A histidine on the face of a helix, with a glutamate one turn before it and a tryptophan one turn after, marked the site on our target, a RING-type domain-containing protein from Caenorhabditis tropicalis. The binder was a nanobody. Every structure and every shift in binding came from computation, and none from experiment.

The target sequence was: MSSRDARSSTRRLNALRAQLEEAKMIEEEVMRENRALKDEMVRTAAELERINKKKEALLECPVCMRSFNGADQVPILLKCSHTVCGSCMVELVHMAWTKLEQKTDQVDINCPSCRCKNSNLPHPLNPWLLRKNKDVLEFFRATQ

The starting nanobody was: EVQLVESGGGLVQAGGSLRLSCVASGITISTRYMAWYRQPPGNERDWVATIFRDDLYYADSVKGRFTVSRDNAKNTLYLQMNSLEPEDTATYYCWDAYRNIWGQGTLVTVSS

A model of the two together, with the target as the first chain:
Amino acid sequence: MSSRDARSSTRRLNALRAQLEEAKMIEEEVMRENRALKDEMVRTAAELERINKKKEALLECPVCMRSFNGADQVPILLKCSHTVCGSCMVELVHMAWTKLEQKTDQVDINCPSCRCKNSNLPHPLNPWLLRKNKDVLEFFRATQ
Amino acid sequence: EVQLVESGGGLVQAGGSLRLSCVASGITISTRYMAWYRQPPGNERDWVATIFRDDLYYADSVKGRFTVSRDNAKNTLYLQMNSLEPEDTATYYCWDAYRNIWGQGTLVTVSS
Repeated sequence: MSSRDARSSTRRLNALRAQLEEAKMIEEEVMRENRALKDEMVRTAAELERINKKKEALLECPVCMRSFNGADQVPILLKCSHTVCGSCMVELVHMAWTKLEQKTDQVDINCPSCRCKNSNLPHPLNPWLLRKNKDVLEFFRATQ
Repeated sequence: EVQLVESGGGLVQAGGSLRLSCVASGITISTRYMAWYRQPPGNERDWVATIFRDDLYYADSVKGRFTVSRDNAKNTLYLQMNSLEPEDTATYYCWDAYRNIWGQGTLVTVSS
């Protein structure tokens, strides 16, 4: 093997070592970026799960835990902006009425979520004359 | 598709008895909040009796004379009316609170 061949082999070896070092640096940066993306994906998935649980709670009556619908579970919007289904509103009004010393045709109830007073509700209650949560009702109709 | 159909009305003499029936379709009545109302000629509808689960409630004017009940097997609500008086003359309606559904009514006429 000539001295030119030995020198030529040495230059090729040094060039390959430089390329390997550059590839290692790129690999390290890619691995760092992938780890950051994976951590972001985990954080995003956790936030999405939290939002979905909040969304499901908004789509269920807080009293009976049944999903709102366009029938027995029609979403009734209270003055405090909480929502209770029509059948539970009837039951809450009835239970409040049974506790009155003098039976009147109107009662007050407390919101089951925040205890805000809702006054002058008729007994017997017709829940279809009460204000509806239109956003919840439109969401139900859109998913039919 | 939800329907309530009343029957059993008619002409009866004061002191007599009638049993009204309300047959439901499209819902199962077994625990629902339901009521009987009546509309005397030329007057507003008045509450008569309510059934909710096992609880029974009556207007003062009918306490002790009227009994509300239901037969879950027949999906039927009943109003037993005893000791009828001329002021009980009315069209009687069955009502489901949750759906706000009324029957077409059955006429009860109590003659003196």

Residues were numbered sequentially along each chain, without an antibody numbering scheme. The site comprised the helix bearing Val90, Glu91, His94 and Trp97, the stretch from His123 to Trp128, and a loop holding Ala71 and Asp72. Each design was built from, and compared with, the best so far, called the reference.

We begin with Met34→Ile, in the nanobody's CDR1, where methionine had no steady target contact. Predicted binding was improved, and this became the reference. Isoleucine made no steady contact either, but the binder's Trp95 now packed against target Leu125, suggesting an indirect effect.

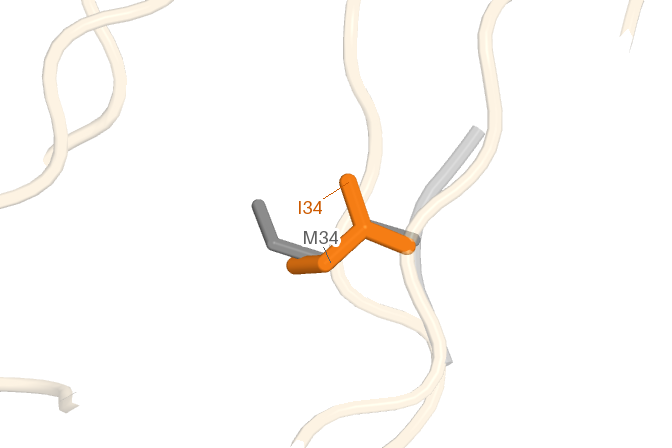
Met34→Ile, with no target residue near enough to draw; close-ups show the old side chain gray, the new one orange and target residues blue. Only one of the repeated predictions is pictured each time, with dashes for its possible hydrogen bonds; a bond that most other predictions lack is treated as absent in the text.

Tyr98→Arg changed a CDR3 residue that lay against the target's Asp72, Ser87 and Val90, hydrogen-bonded to Glu91, and made a backbone hydrogen bond with Trp128. Predicted affinity decreased sharply. No reliable binding arrangement emerged; despite the nearby acids, a flexible, charged chain probably could not replace the ring.

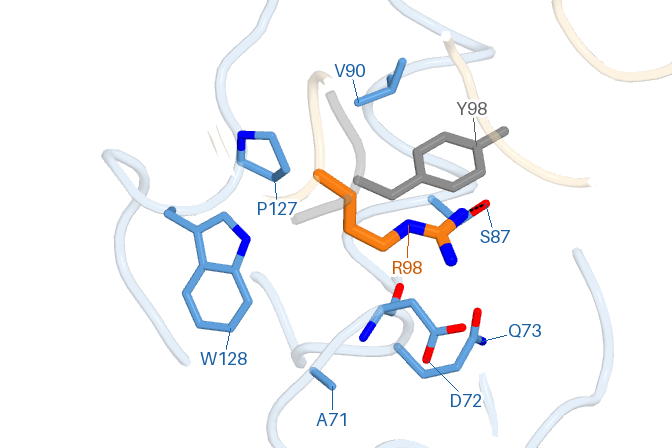
Tyr98→Arg, with target residues including Asp72, Ser87, Val90 and Trp128.

In CDR2, Arg53→Thr replaced a salt-bridge partner of target Glu91. Predicted binding was much weaker, and the nanobody could not be placed with confidence. Threonine, short and neutral, presumably could not sustain the charge pairing.

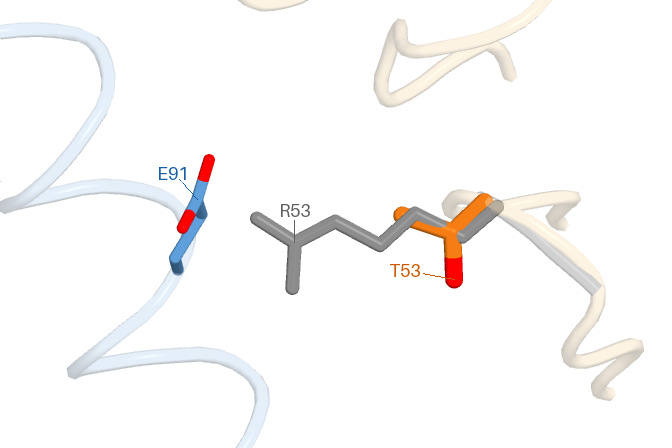
Arg53→Thr overlaid on the reference pose, beside target Glu91.

Arg99→Asn altered a CDR3 arginine that, in this reference, rested on target Ala71 and formed a salt bridge with Asp72. The mutation was predicted to diminish binding greatly, leaving the complex uncertain. The loss of length or charge may have been responsible.

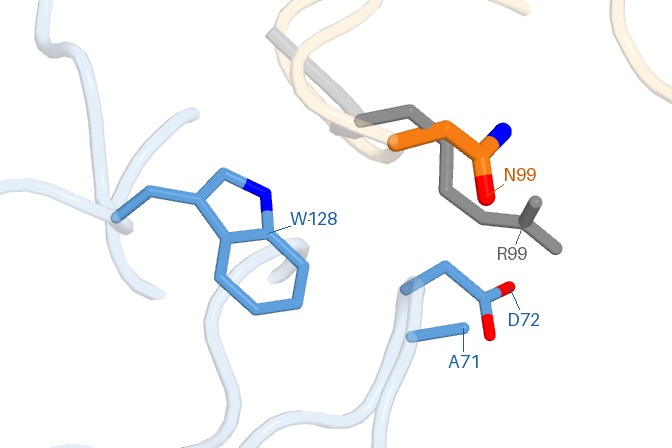
Arg99→Asn, with target Ala71, Asp72 and Trp128.

Phe52→Met exchanged a CDR2 ring that sat against the target's Glu91 and His94. Predicted binding was severely reduced, with no dependable model of the complex. Methionine is also hydrophobic, so the flat, rigid shape may have mattered.

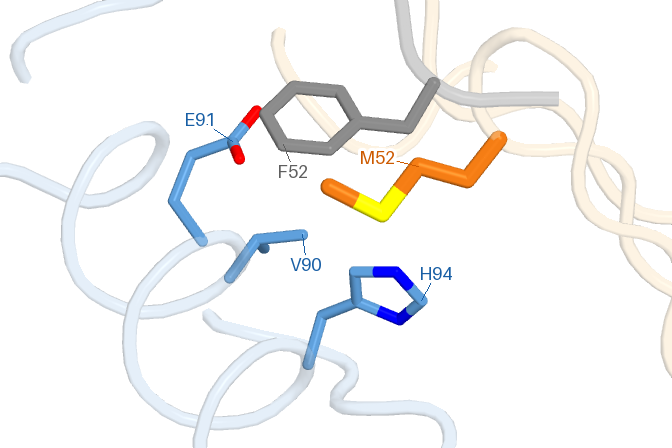
Phe52→Met, with target Val90, Glu91 and His94.

Arg99→Phe returned to the arginine touching target Ala71 and Asp72. Predicted affinity decreased steeply, and the binder's position was unresolved. Bulk alone apparently could not stand in for arginine.

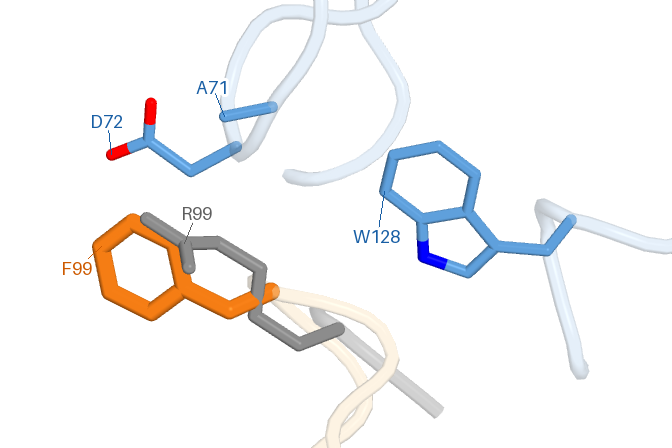
Arg99→Phe, with target Ala71, Asp72 and Trp128.

Ala97→Arg enlarged a CDR3 residue whose methyl group met target Val90. Predicted binding was far weaker. No convincing complex formed, perhaps because a long, charged side chain had no room against this hydrophobic spot.

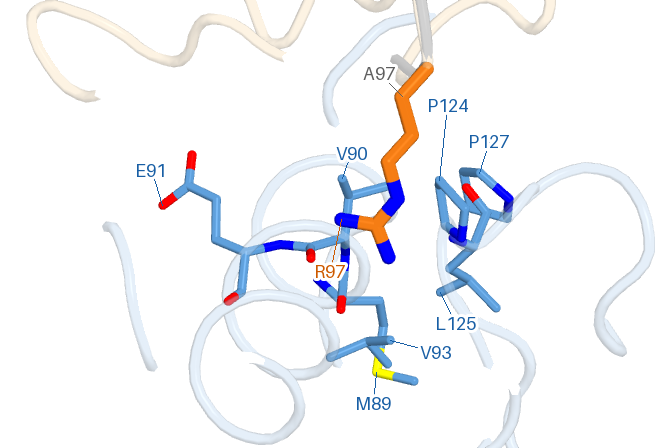
Ala97→Arg overlaid on the reference pose, with target residues including Val90, Leu125 and Pro127.

Arg99→Thr put a small, branched residue in place of the arginine beside target Ala71 and Asp72. Predicted binding was greatly reduced, again without a trustworthy structure. Asparagine, phenylalanine and threonine all lacked arginine's reach and positive charge, a plausible common cause.

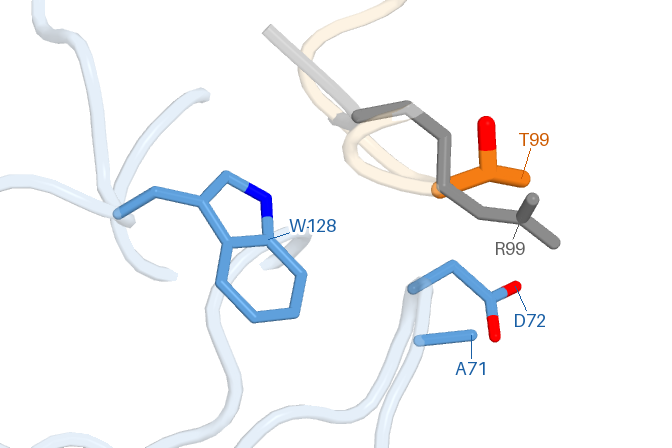
Arg99→Thr, with target Ala71, Asp72 and Trp128.

Tyr98→Ile swapped out the ring that touched target Asp72, Ser87 and Val90 and bonded to Glu91 and Trp128. Predicted affinity decreased greatly, and the docking was uncertain. Hydrophobicity without tyrosine's ring and hydroxyl seemed insufficient.

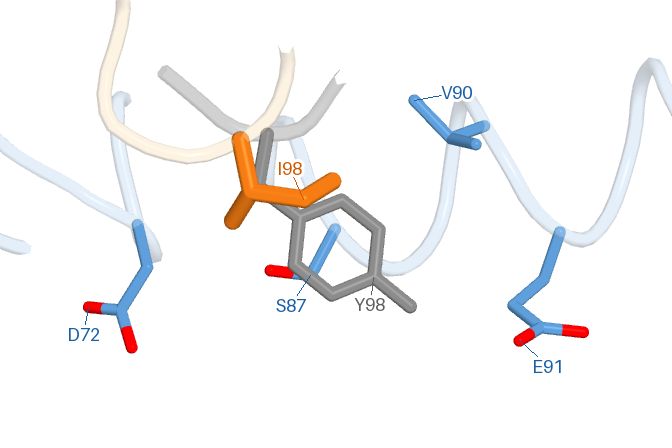
Tyr98→Ile, with target Asp72, Ser87, Val90 and Glu91.

Thr28→Ile changed a CDR1 residue with no lasting target contact. Predicted binding was much stronger, and this design, which retained Ile34, became the reference. Isoleucine gained no steady contact, and the binder's Arg99 even lost its salt bridge to target Asp72, so that bridge alone was unlikely to account for arginine's value. The contacts did not explain the gain.

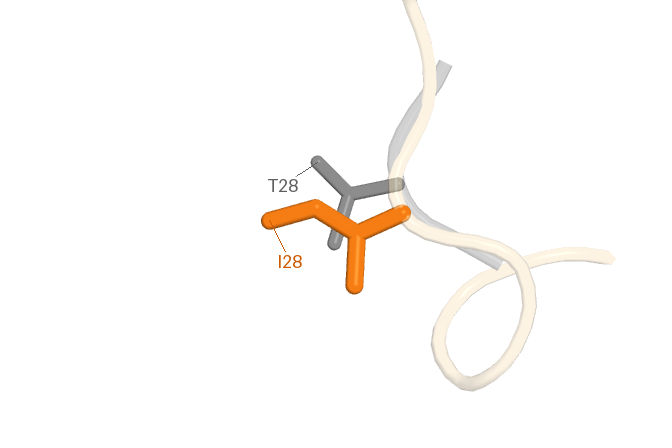
Thr28→Ile, with no target residue close enough to show.

Tyr98→Phe removed just the hydroxyl from the CDR3 tyrosine, which hydrogen-bonded to target Glu91 and also met Asp72, Ser87, Val90 and Trp128. Predicted binding was reduced. Phenylalanine kept the packing on Ser87 and Val90 and the backbone bond to Trp128, but lost Glu91 and Asp72. Together, the mutations here suggested that the ring seated the loop and the hydroxyl added to its hold.

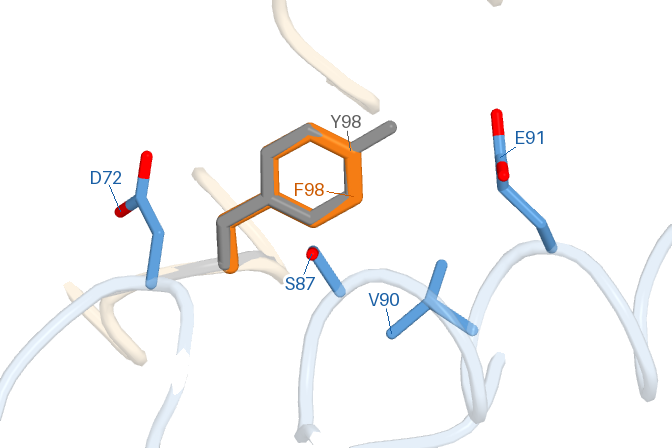
Tyr98→Phe, with target Asp72, Ser87, Val90 and Glu91.

Thr50→Tyr enlarged a CDR2 residue that only grazed target Pro124. It was predicted to diminish binding substantially. Yet the tyrosine hydrogen-bonded to target His94 and pressed against His94, His123 and Pro124. These additions did not explain the loss, though the ring may have crowded a region already served by the binder's Tyr33.

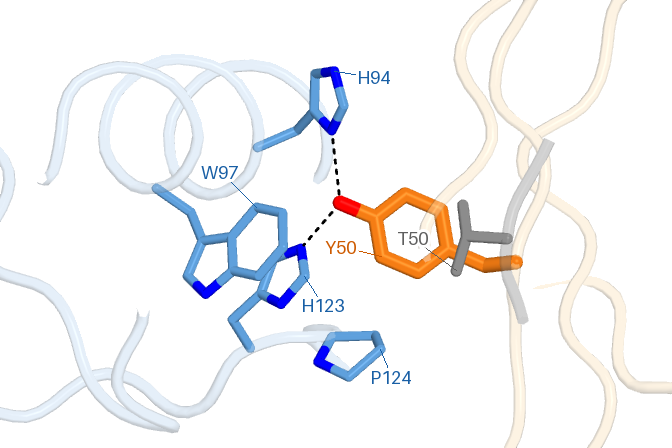
Thr50→Tyr, with target His94, Trp97, His123 and Pro124.

Ala97→Trp placed the largest side chain where alanine touched target Val90. Predicted affinity decreased drastically, and no credible arrangement was found. Since both arginine and tryptophan fared poorly here, size was the likely problem.

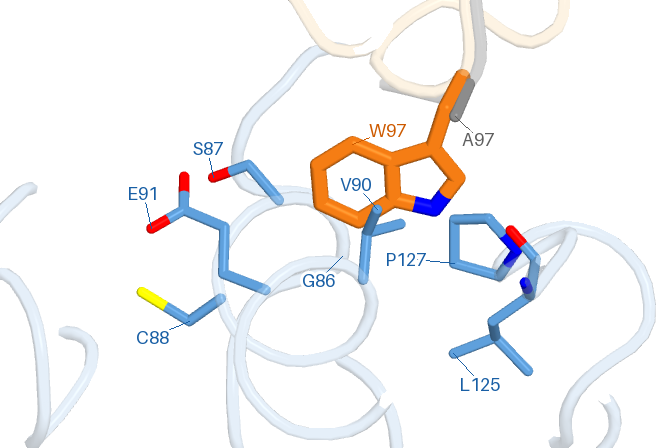
Ala97→Trp overlaid on the reference pose, with target residues including Ser87, Val90 and Leu125.

In CDR1, Arg32→His replaced an arginine salt-bridged to target Asp72. Predicted binding was weaker. Histidine held no steady contact, probably because it is shorter and mostly uncharged.

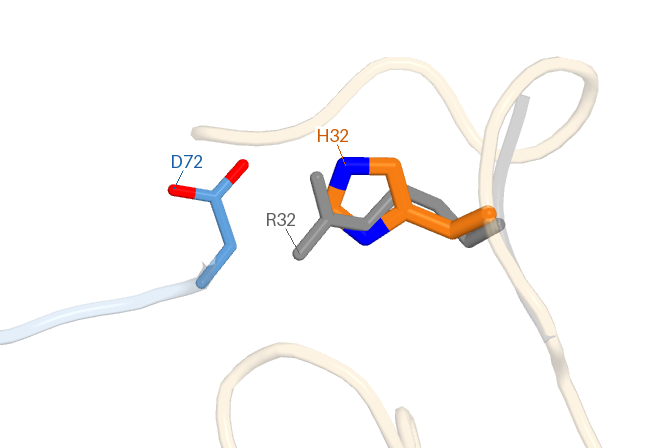
Arg32→His, beside target Asp72.

Phe52→His offered a smaller, polar ring where phenylalanine lay on target Glu91 and His94. Predicted affinity decreased. Histidine packed against Glu91 and hydrogen-bonded to it, but lost His94. Taken with methionine, this suggested that a ring helped, and that a larger, nonpolar one suited the position better.

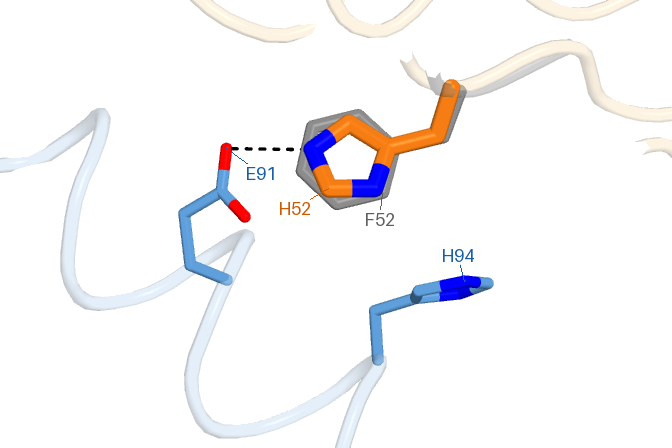
Phe52→His, with target Glu91 and His94.

Tyr57→His changed a CDR2 residue that leaned on the target's His94, Trp97 and Thr98. The mutation was predicted to boost binding, and it was carried forward. Histidine kept Trp97 and Thr98 but gave up His94, as did the binder's Phe52, while the binder's Asp55 gained a hydrogen bond to His94. The smaller ring may have made room for this polar partner.

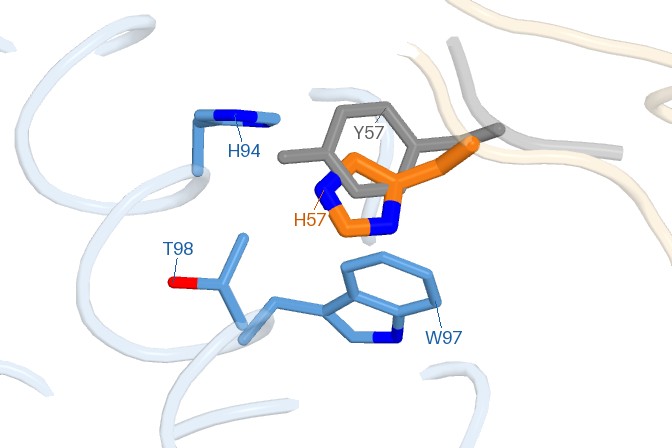
Tyr57→His, with target His94, Trp97 and Thr98.

That design was the best overall. It combined Thr28→Ile, Met34→Ile and Tyr57→His, had a confidently modelled interface, and was predicted to bind far more strongly than the start.

Its sequence was: EVQLVESGGGLVQAGGSLRLSCVASGIIISTRYIAWYRQPPGNERDWVATIFRDDLHYADSVKGRFTVSRDNAKNTLYLQMNSLEPEDTATYYCWDAYRNIWGQGTLVTVSS

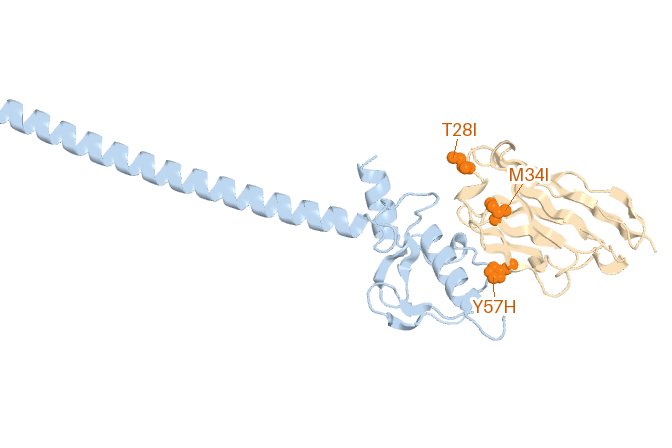
The whole final complex, with the target pale blue, the binder pale orange and the side chains that differ from the start as orange spheres.

So what did this target want? The predictions favored tyrosine at binder position 98, with its ring on target Ser87 and Val90 and its hydroxyl at Glu91, beside a small residue at 97. Along the target helix, they favored phenylalanine at binder position 52 and histidine at 57, with Asp55 reaching the target's His94. They preferred arginine at 32, facing target Asp72, and at 53 and 99, although those two formed no salt bridge in the final model. Isoleucine was favored at 28 and 34, without directly engaging the target.

The binder's Tyr33, Tyr37, Trp47 and Trp95 supplied aromatic packing around target Pro124, and its Asn100 hydrogen-bonded to target Asn126, but none was varied. The predictions argued against bulk at binder positions 50 and 97, against losing the rings at 52 and 98, and against trading away those arginines, and they showed that an extra contact need not mean stronger predicted binding.